Scientist: What is the starting design, and how does it sit on its target, a DUF4442 domain-containing protein from Gammaproteobacteria?

The target sequence is: MKILDLFEKLKGIPFGNRIFTFMVCMNAPYFFSIRSQITELKKNRCEVRLKKRRSVTNHIKTVHAIAMCNMAELSGGLMIEASLPRDKQWIPSGMTVEYLKKAETNLIAVSDGSEIDWNQEGTIVVPVEIKDLNDQVVFRAKINMYVKNRT

The starting binder is: ERDLDLDITARRDGDVEIVTARLPLGFTLRARRRGRRVRLRVFNDVGSSELRVRIDPEKYSFAAFAAKVAQVMALNIEFFADSFEARLAAARQ

Backbone model:
């Protein structure tokens, strides 16, 4: 069973995206800390939204760098899980990030797997961009994922 | 199209409907509805998490809604118990 099948099963009920996000975060409690929402999941794409709140902001009222890293890991992790063939598994092995602009609004993280060859093994790079409500990129991540066949 | 055979009970306490479902690996779902307000609480012997949503009881049966949530949660628990993503989540604690 793939994670995408679980996402699809919830589309027909009220607040399916919020319930799906709740279910994912139950198994990864660290992701509860920012209260983000998974708003789209399909092959090669995962969208995660974060409302700017006091609990995720720094002392100058912008979204905390660690909250943006959390969004990126959630978006990228779900995207690779939804996109990998079922005979493959992945382990994160590192991440590089760029803080490009102050994060002053609600944020939208999007992972993009469209240029990834999912049939390869070894280290691949999962790109994630976070944009503000003015469509400006505030954060960019490159997540290193080690991919191998399942045993 | 397969449903898991879950232990689901339903009761009413005044104007509150309560559905309890036993889930895999010691988890329990407790869904409570008062009017349009629904509390979904999932817990085991270690901890609990709660989500609050709203449903229109004239459009959606609460019992059917809670049963569907229980089915998907049970599948989710089994998926993540065996998944590579669960190891990722554990590594980041």
């Amino acid at each position: 069973m793939k994670i995408l099948d679980l996402f699809e099963k919830l589309k027909g009920i009220p607040f399916g995206n919020r319930i799906f996000t709740f279910m994912v975060c139950m198994n990864a409690p660290y992701f509860f800390s920012i209260r983000s929402q998974i708003t789209e999941l399909k092959k090669n794409r995962c969208e995660v939204r974060l409302k700017k709140r006091r609990s995720v902001t720094n002392h100058i009222k912008t979204v905390h760098a660690i909250a943006m890293c959390n969004m990126a890991e959630l978006s990228g992790g779900l995207m690779i899980e939804a996109s990998l063939p079922r005979d493959k598994q992945w382990i994160p092995s590192g991440m590089t990030v760029e803080y490009l602009k102050k994060a002053e609004t609600n944020l939208i993280a999007v992972s993009d797997g469209s240029e990834i060859d999912w049939n390869q093994e070894g280290t691949i790079v999962v790109p994630v961009e976070i944009k503000d409500l003015n469509d400006q990129v505030v954060f960019r991540a490159k997540i290193n994922m080690y991919v191998k066949n399942r045993t | 199209e397969r449903d898991l055979d879950l232990d689901i009970t339903a009761r009413r306490d005044g104007d509150v409907e309560i559905v309890t479902a036993r889930l895999p690996l010691g988890f329990t779902l407790r869904a409570r509805r008062r009017g349009r307000r629904v509390r979904l609480r999932v817990f085991n012997d270690v901890g609990s998490s709660e989500l609050r949503v709203r449903i229109d009881p004239e459009k959606y049966s609460f019992a059917a809604f809670a049963a569907k949530v229980a089915q998907v949660m049970a599948l989710n628990i089994e998926f993540f118990a065996d998944s590579f993503e669960a190891r990722l989540a554990a590594a980041r604690q």

Colleague: It is a 93-residue minibinder. None of these designs has been made or assayed, so structures and outcomes alike are predictions. A helix and strands 4 and 5 cover a largely hydrophobic target surface. The binder's Leu40, Val42 and Leu51 meet a patch that includes target Ile19, Phe22 and Met26. Along the binder helix, Phe65 lies by the target loop around Pro14, Val72 and Met73 touch target Met23, and Phe79 reaches the target's N-terminus.

Scientist: What happens with lysine in place of Phe79, on that helix?

Colleague: Predicted affinity falls sharply. The phenylalanine rests against target Met1, Lys2, Ile3, Leu6 and Glu81, whereas the lysine variant cannot be placed reliably. A charge probably suits this partly greasy patch poorly. The starting design remains the parent sequence, on which the next mutation is made.

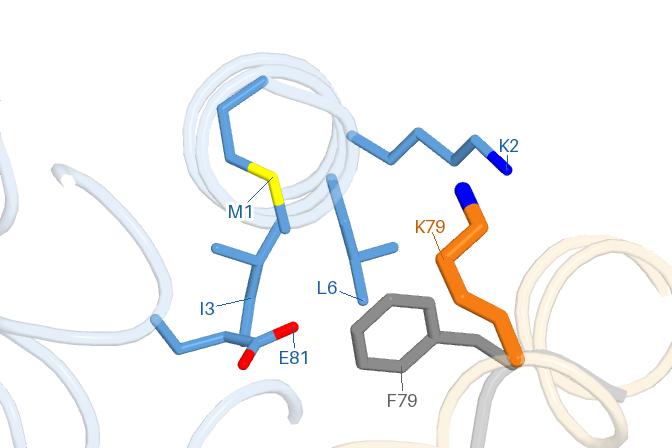
Lysine in place of Phe79 near target Met1, Lys2, Ile3, Leu6 and Glu81, with the old side chain gray, the new one orange and target residues blue. The close-ups each come from a single predicted structure, whose polar contacts are dashed; the text follows the consensus of the predictions, so the two can differ.

Scientist: And phenylalanine in place of Asn76, a turn earlier?

Colleague: That is predicted to be beneficial, and it enters the parent sequence. Asparagine touches target Met23 and hydrogen-bonds to Asn27. The ring gives up that bond and lies against target Met23 and Met26 as the binder shifts. Covering nonpolar methionines seems to be worth more than the polar contact.

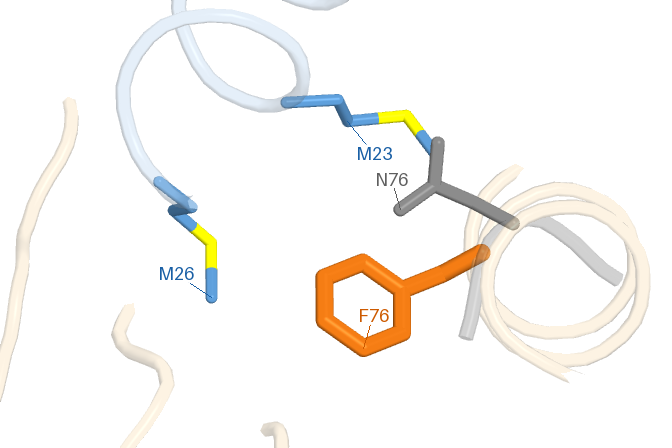
Phenylalanine in place of Asn76 beside target Met23 and Met26, with the old binder overlaid on the new pose.

Scientist: What about glutamate in place of that Phe76?

Colleague: It scores far below the parent sequence, so Phe76 stays. The ring that met target Met23 and Met26 is gone, and no dependable binding arrangement emerges. Burying a carboxylate among methionines is likely to be costly.

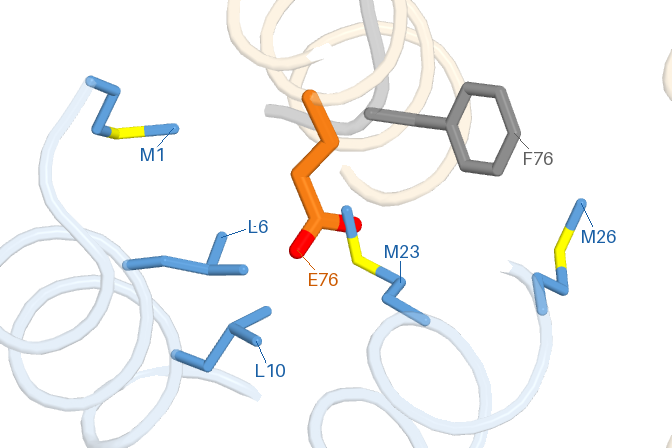
Glutamate in place of Phe76, overlaid on the earlier pose, with target Met1, Leu6, Leu10, Met23 and Met26.

Scientist: On strand 5, how does glycine in place of Val53 fare?

Colleague: Computed binding goes up greatly, and Gly53 is carried forward. Valine contacts target Phe15 and Arg18, which glycine hardly reaches. The binder resettles, however, bringing its Val38 and Leu40 onto target Phe15, with Leu40 also trading target Phe22 for Ile19. Some other contacts are lost, but removing the side chain may let the sheet fit better around Phe15.

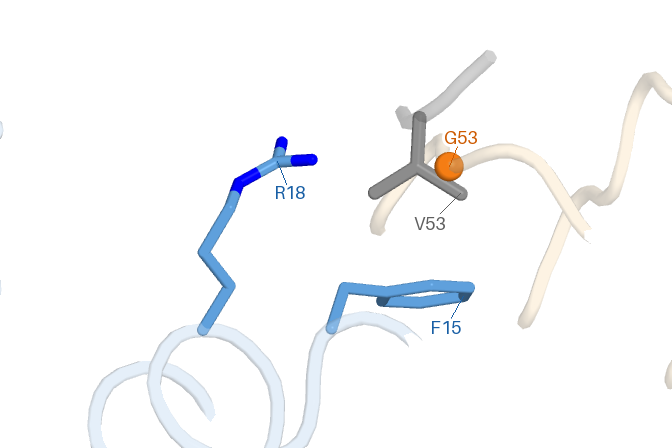
Glycine in place of Val53, with target Phe15 and Arg18.

Scientist: Next door, what does tryptophan in place of Arg52 do?

Colleague: It is predicted to be neutral, and Arg52 stays. Both residues hydrogen-bond to target Arg18 through their backbone, which may be why the side chain matters little.

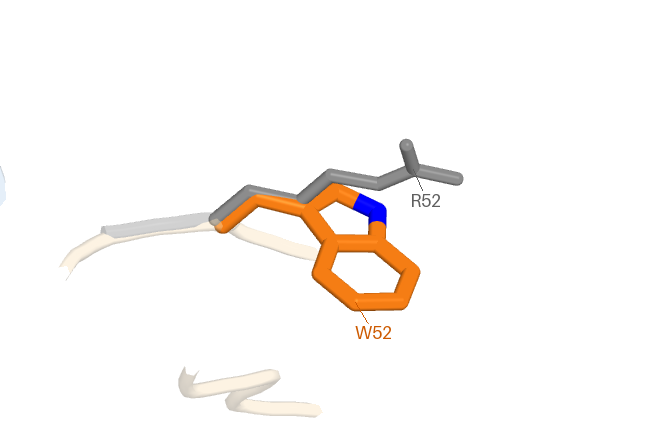
Tryptophan in place of Arg52, with no target residue near enough to be drawn.

Scientist: Back on the helix, what about aspartate in place of Phe65?

Colleague: The predicted effect is negative, so it is dropped. The ring spans target Ile13, Pro14, Phe15 and Ile19, while aspartate keeps only Ile13. The binder's Val38 and Leu40 also lose hold of target Phe15. A short, charged group is presumably a poor cover for this nonpolar loop.

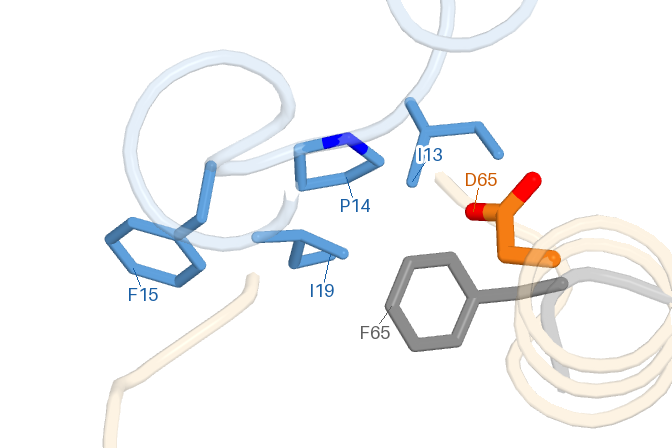
Aspartate in place of Phe65, with target Ile13, Pro14, Phe15 and Ile19.

Scientist: Suppose a round combines tyrosine in place of Val42, on strand 4, with tryptophan in place of Phe65.

Colleague: Computed binding goes down steeply, and neither is kept. Tyrosine retains valine's contacts with target Phe22 and Met26. Tryptophan retains those of phenylalanine and adds a hydrogen bond to the backbone of target Pro14. Yet binder Leu40 loses target Phe15 and Ile19, and binder Leu51 also loses Phe15. The extra bulk may disturb neighbouring packing, though the blame cannot be assigned to either mutation.

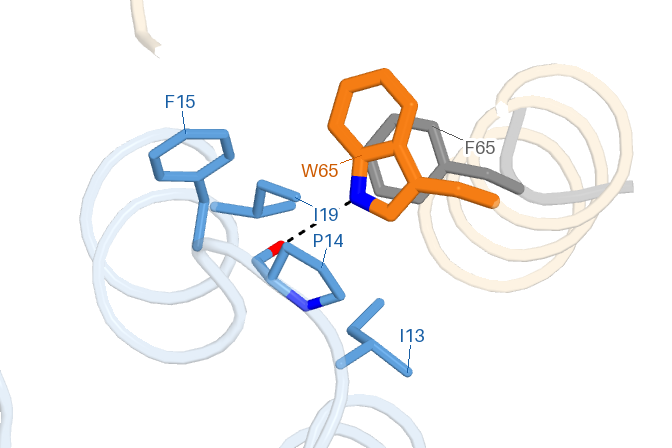
Tryptophan in place of Phe65, with target Ile13, Pro14, Phe15 and Ile19.

Scientist: What about glutamine in place of Tyr60, in the loop before the helix?

Colleague: Predicted affinity is about unchanged, and Tyr60 stays. Either side chain rests on target Pro14, so that contact does not appear to need a ring.

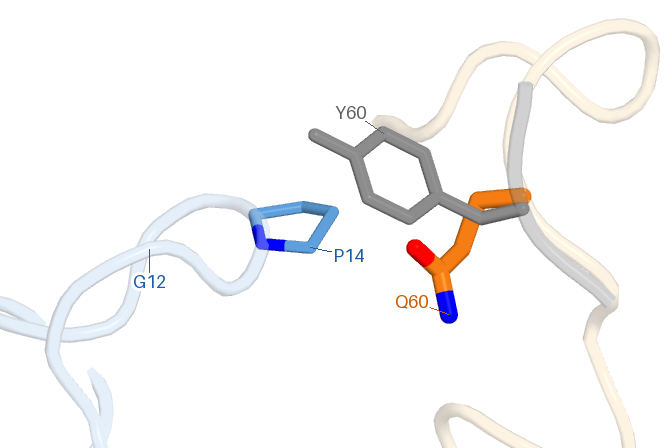
Glutamine in place of Tyr60, with target Gly12 and Pro14.

Scientist: And glutamate in place of Tyr60, together with glycine in place of Ser83 on the helix?

Colleague: The pair scores about level with the parent sequence and is not adopted. Glutamate only grazes target Pro14, and glycine loses the hydrogen bond that serine now makes to target Asn27. Either those contacts contribute little, or new ones, such as binder Ile77 against target Met23, compensate.

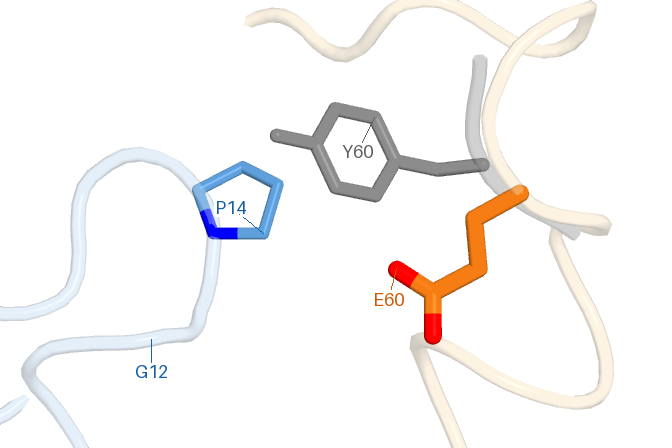
Glutamate in place of Tyr60, with target Gly12 and Pro14.

Scientist: How about tryptophan in place of Leu51 on strand 5, plus threonine in place of Phe84 on the helix?

Colleague: Together they are predicted to be strongly deleterious, and both are discarded. Tryptophan touches target Phe15, Arg18, Ile19 and Phe22 as leucine does, but the binder moves, and its Val38 and Leu40 come off Phe15. Threonine loses the contacts Phe84 has with target Met26 and Asn27. Crowding at one site, lost coverage at the other, or both could be responsible.

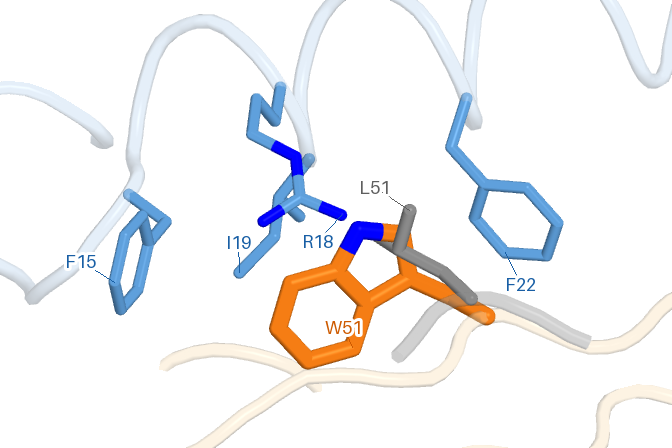
Tryptophan in place of Leu51, with target Phe15, Arg18, Ile19 and Phe22.

Scientist: What does lysine in place of Leu51 do alone?

Colleague: Predicted affinity falls, so leucine stays. Lysine still reaches target Arg18 and Phe22, but gives up Phe15 and Ile19 and brings its positive charge near that arginine. Repulsion and reduced hydrophobic contact probably both count.

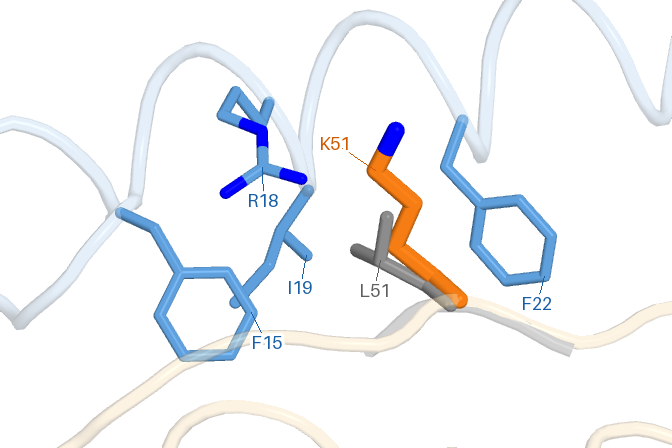
Lysine in place of Leu51, with target Phe15, Arg18, Ile19 and Phe22.

Scientist: And glutamate in place of Gly47, in a loop, with leucine in place of Phe79?

Colleague: This scores above the parent sequence, and both mutations are carried forward. Glutamate brushes target Met26, where glycine had no lasting contact. Leucine keeps the ring's contacts with target Lys2 and Ile3, though not Glu81, and binder Arg87 gains a hydrogen bond to the backbone of target Met26. A smaller hydrophobic residue seems sufficient at 79, but neither mutation can take the credit alone.

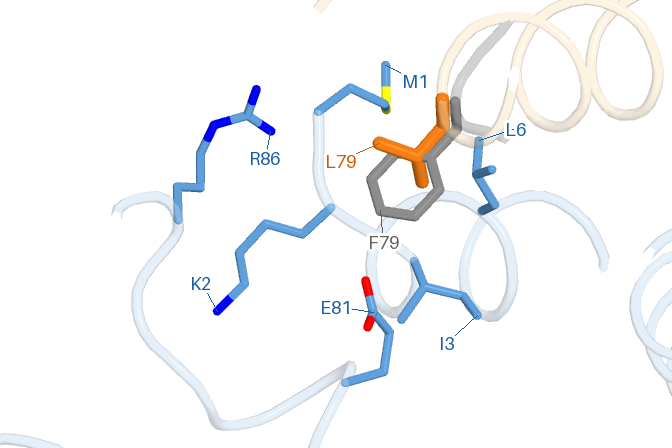
Leucine in place of Phe79, with target Met1, Lys2, Ile3, Leu6, Glu81 and Arg86.

Scientist: What follows from isoleucine in place of Phe76 and threonine in place of Arg87, both on the helix?

Colleague: The predicted effect is strongly negative, and the parent sequence stands. In the current pose, Phe76 lies against target Leu6, Met23, Val24 and Asn27. Isoleucine keeps the first two and picks up target Phe20. Threonine loses arginine's bond to target Met26 and its contact with Pro29. Either loss could matter.

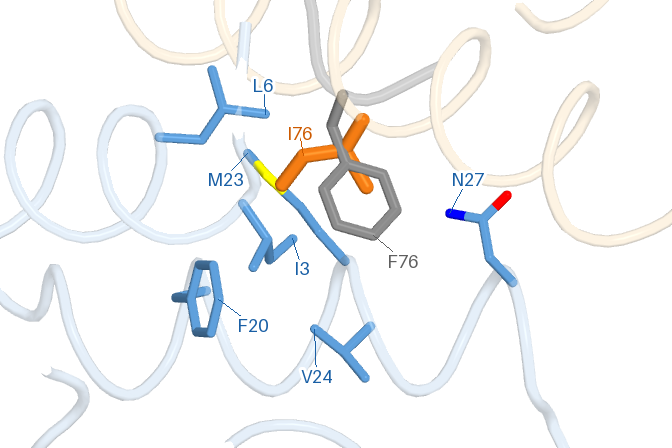
Isoleucine in place of Phe76, with target Ile3, Leu6, Phe20, Met23, Val24 and Asn27.

Scientist: What about lysine in place of Glu50 on strand 5, with aspartate in place of Phe76?

Colleague: Computed binding goes down a long way, so neither is retained. Glu50 only skims target Phe22, and lysine makes no stable contact. Aspartate keeps target Leu6 and Met23 but loses Val24 and Asn27. The earlier glutamate result makes a buried charge at 76 the likelier cause, although this round does not isolate it.

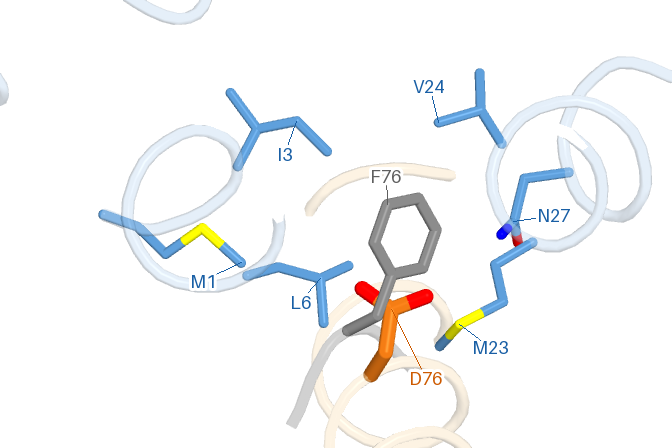
Aspartate in place of Phe76, with target Met1, Ile3, Leu6, Met23, Val24 and Asn27.

Scientist: And methionine in place of Glu50, with asparagine in place of Ser83?

Colleague: That combination is predicted to be neutral and is left behind. Methionine is as marginal to target Phe22 as glutamate. Asparagine preserves serine's hydrogen bond to target Asn27 and adds one to its backbone, while binder Arg87 loses target Pro29. An extra hydrogen bond need not help, since polar groups give up water to form it.

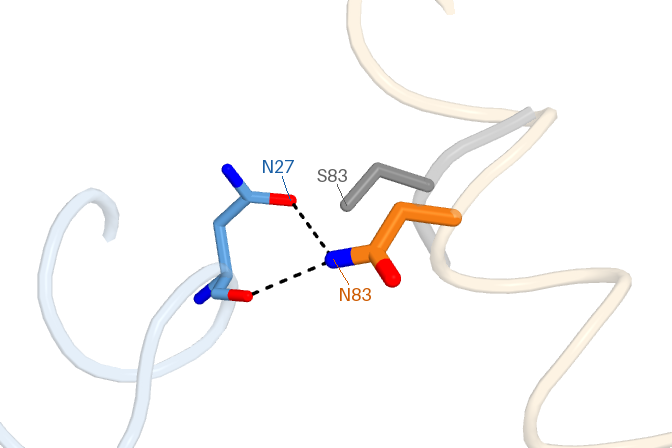
Asparagine in place of Ser83, with target Asn27.

Scientist: In the binder's loops, what about proline in place of Arg2 and histidine in place of Tyr60?

Colleague: Computed binding holds roughly steady, and the parent sequence is unchanged. Arg2 has no persistent target contact, and proline scarcely reaches target Met1. Histidine sits on target Pro14 as tyrosine does.

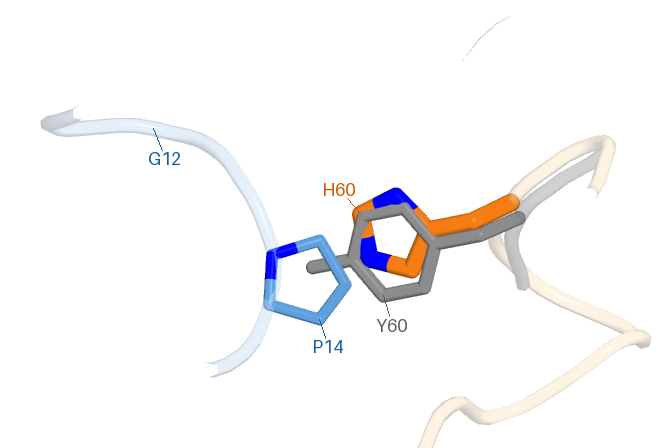
Histidine in place of Tyr60, with target Gly12 and Pro14.

Scientist: What does leucine in place of Ile55 do, in the loop after strand 5?

Colleague: It scores about the same, so Ile55 stays. The two similarly sized hydrophobic residues both lean on target Pro14.

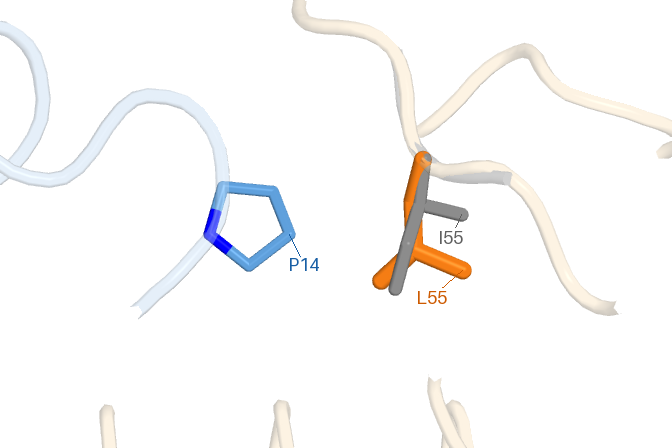
Leucine in place of Ile55, with target Pro14.

Scientist: Which design comes out best overall?

Colleague: The one with glutamate in place of Gly47, glycine in place of Val53, phenylalanine in place of Asn76 and leucine in place of Phe79. Its predicted binding is far above that of the start, and its interface is modelled with confidence.

Its sequence is: ERDLDLDITARRDGDVEIVTARLPLGFTLRARRRGRRVRLRVFNDVESSELRGRIDPEKYSFAAFAAKVAQVMALFIELFADSFEARLAAARQ

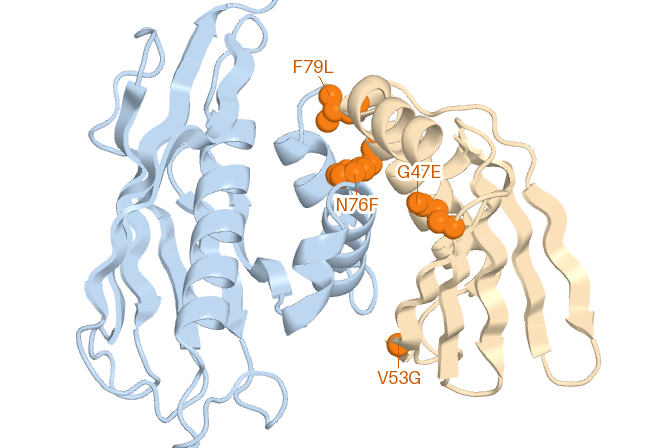
The whole final complex, with the target pale blue, the binder pale orange and the side chains that differ from the start as orange spheres.

Scientist: So what does this target want from a binder?

Colleague: The predictions favor closely fitted hydrophobic coverage. On the binder helix, that means phenylalanine at 76 against target Leu6, Met23 and Val24, phenylalanine at 65 over the target's Pro14 loop, and a nonpolar residue such as leucine at 79 near target Ile3. On the sheet, they favor leucine at 51 and glycine at 53, which appears to let binder Val38 and Leu40 reach target Phe15. Binder Phe84 and Arg87 are reasonable to keep, as is Glu47, though each changes only in a paired mutation.

Binder positions 50, 52, 55, 60 and 83 accept some substitutions with little predicted effect. The things to avoid are lysine at 51 or 79 and acidic residues at 65 or 76, all of which put charge on greasy surface. Larger aromatics at 42, 51 and 65 also call for caution, since the combinations containing them score far lower even though those positions keep their contacts.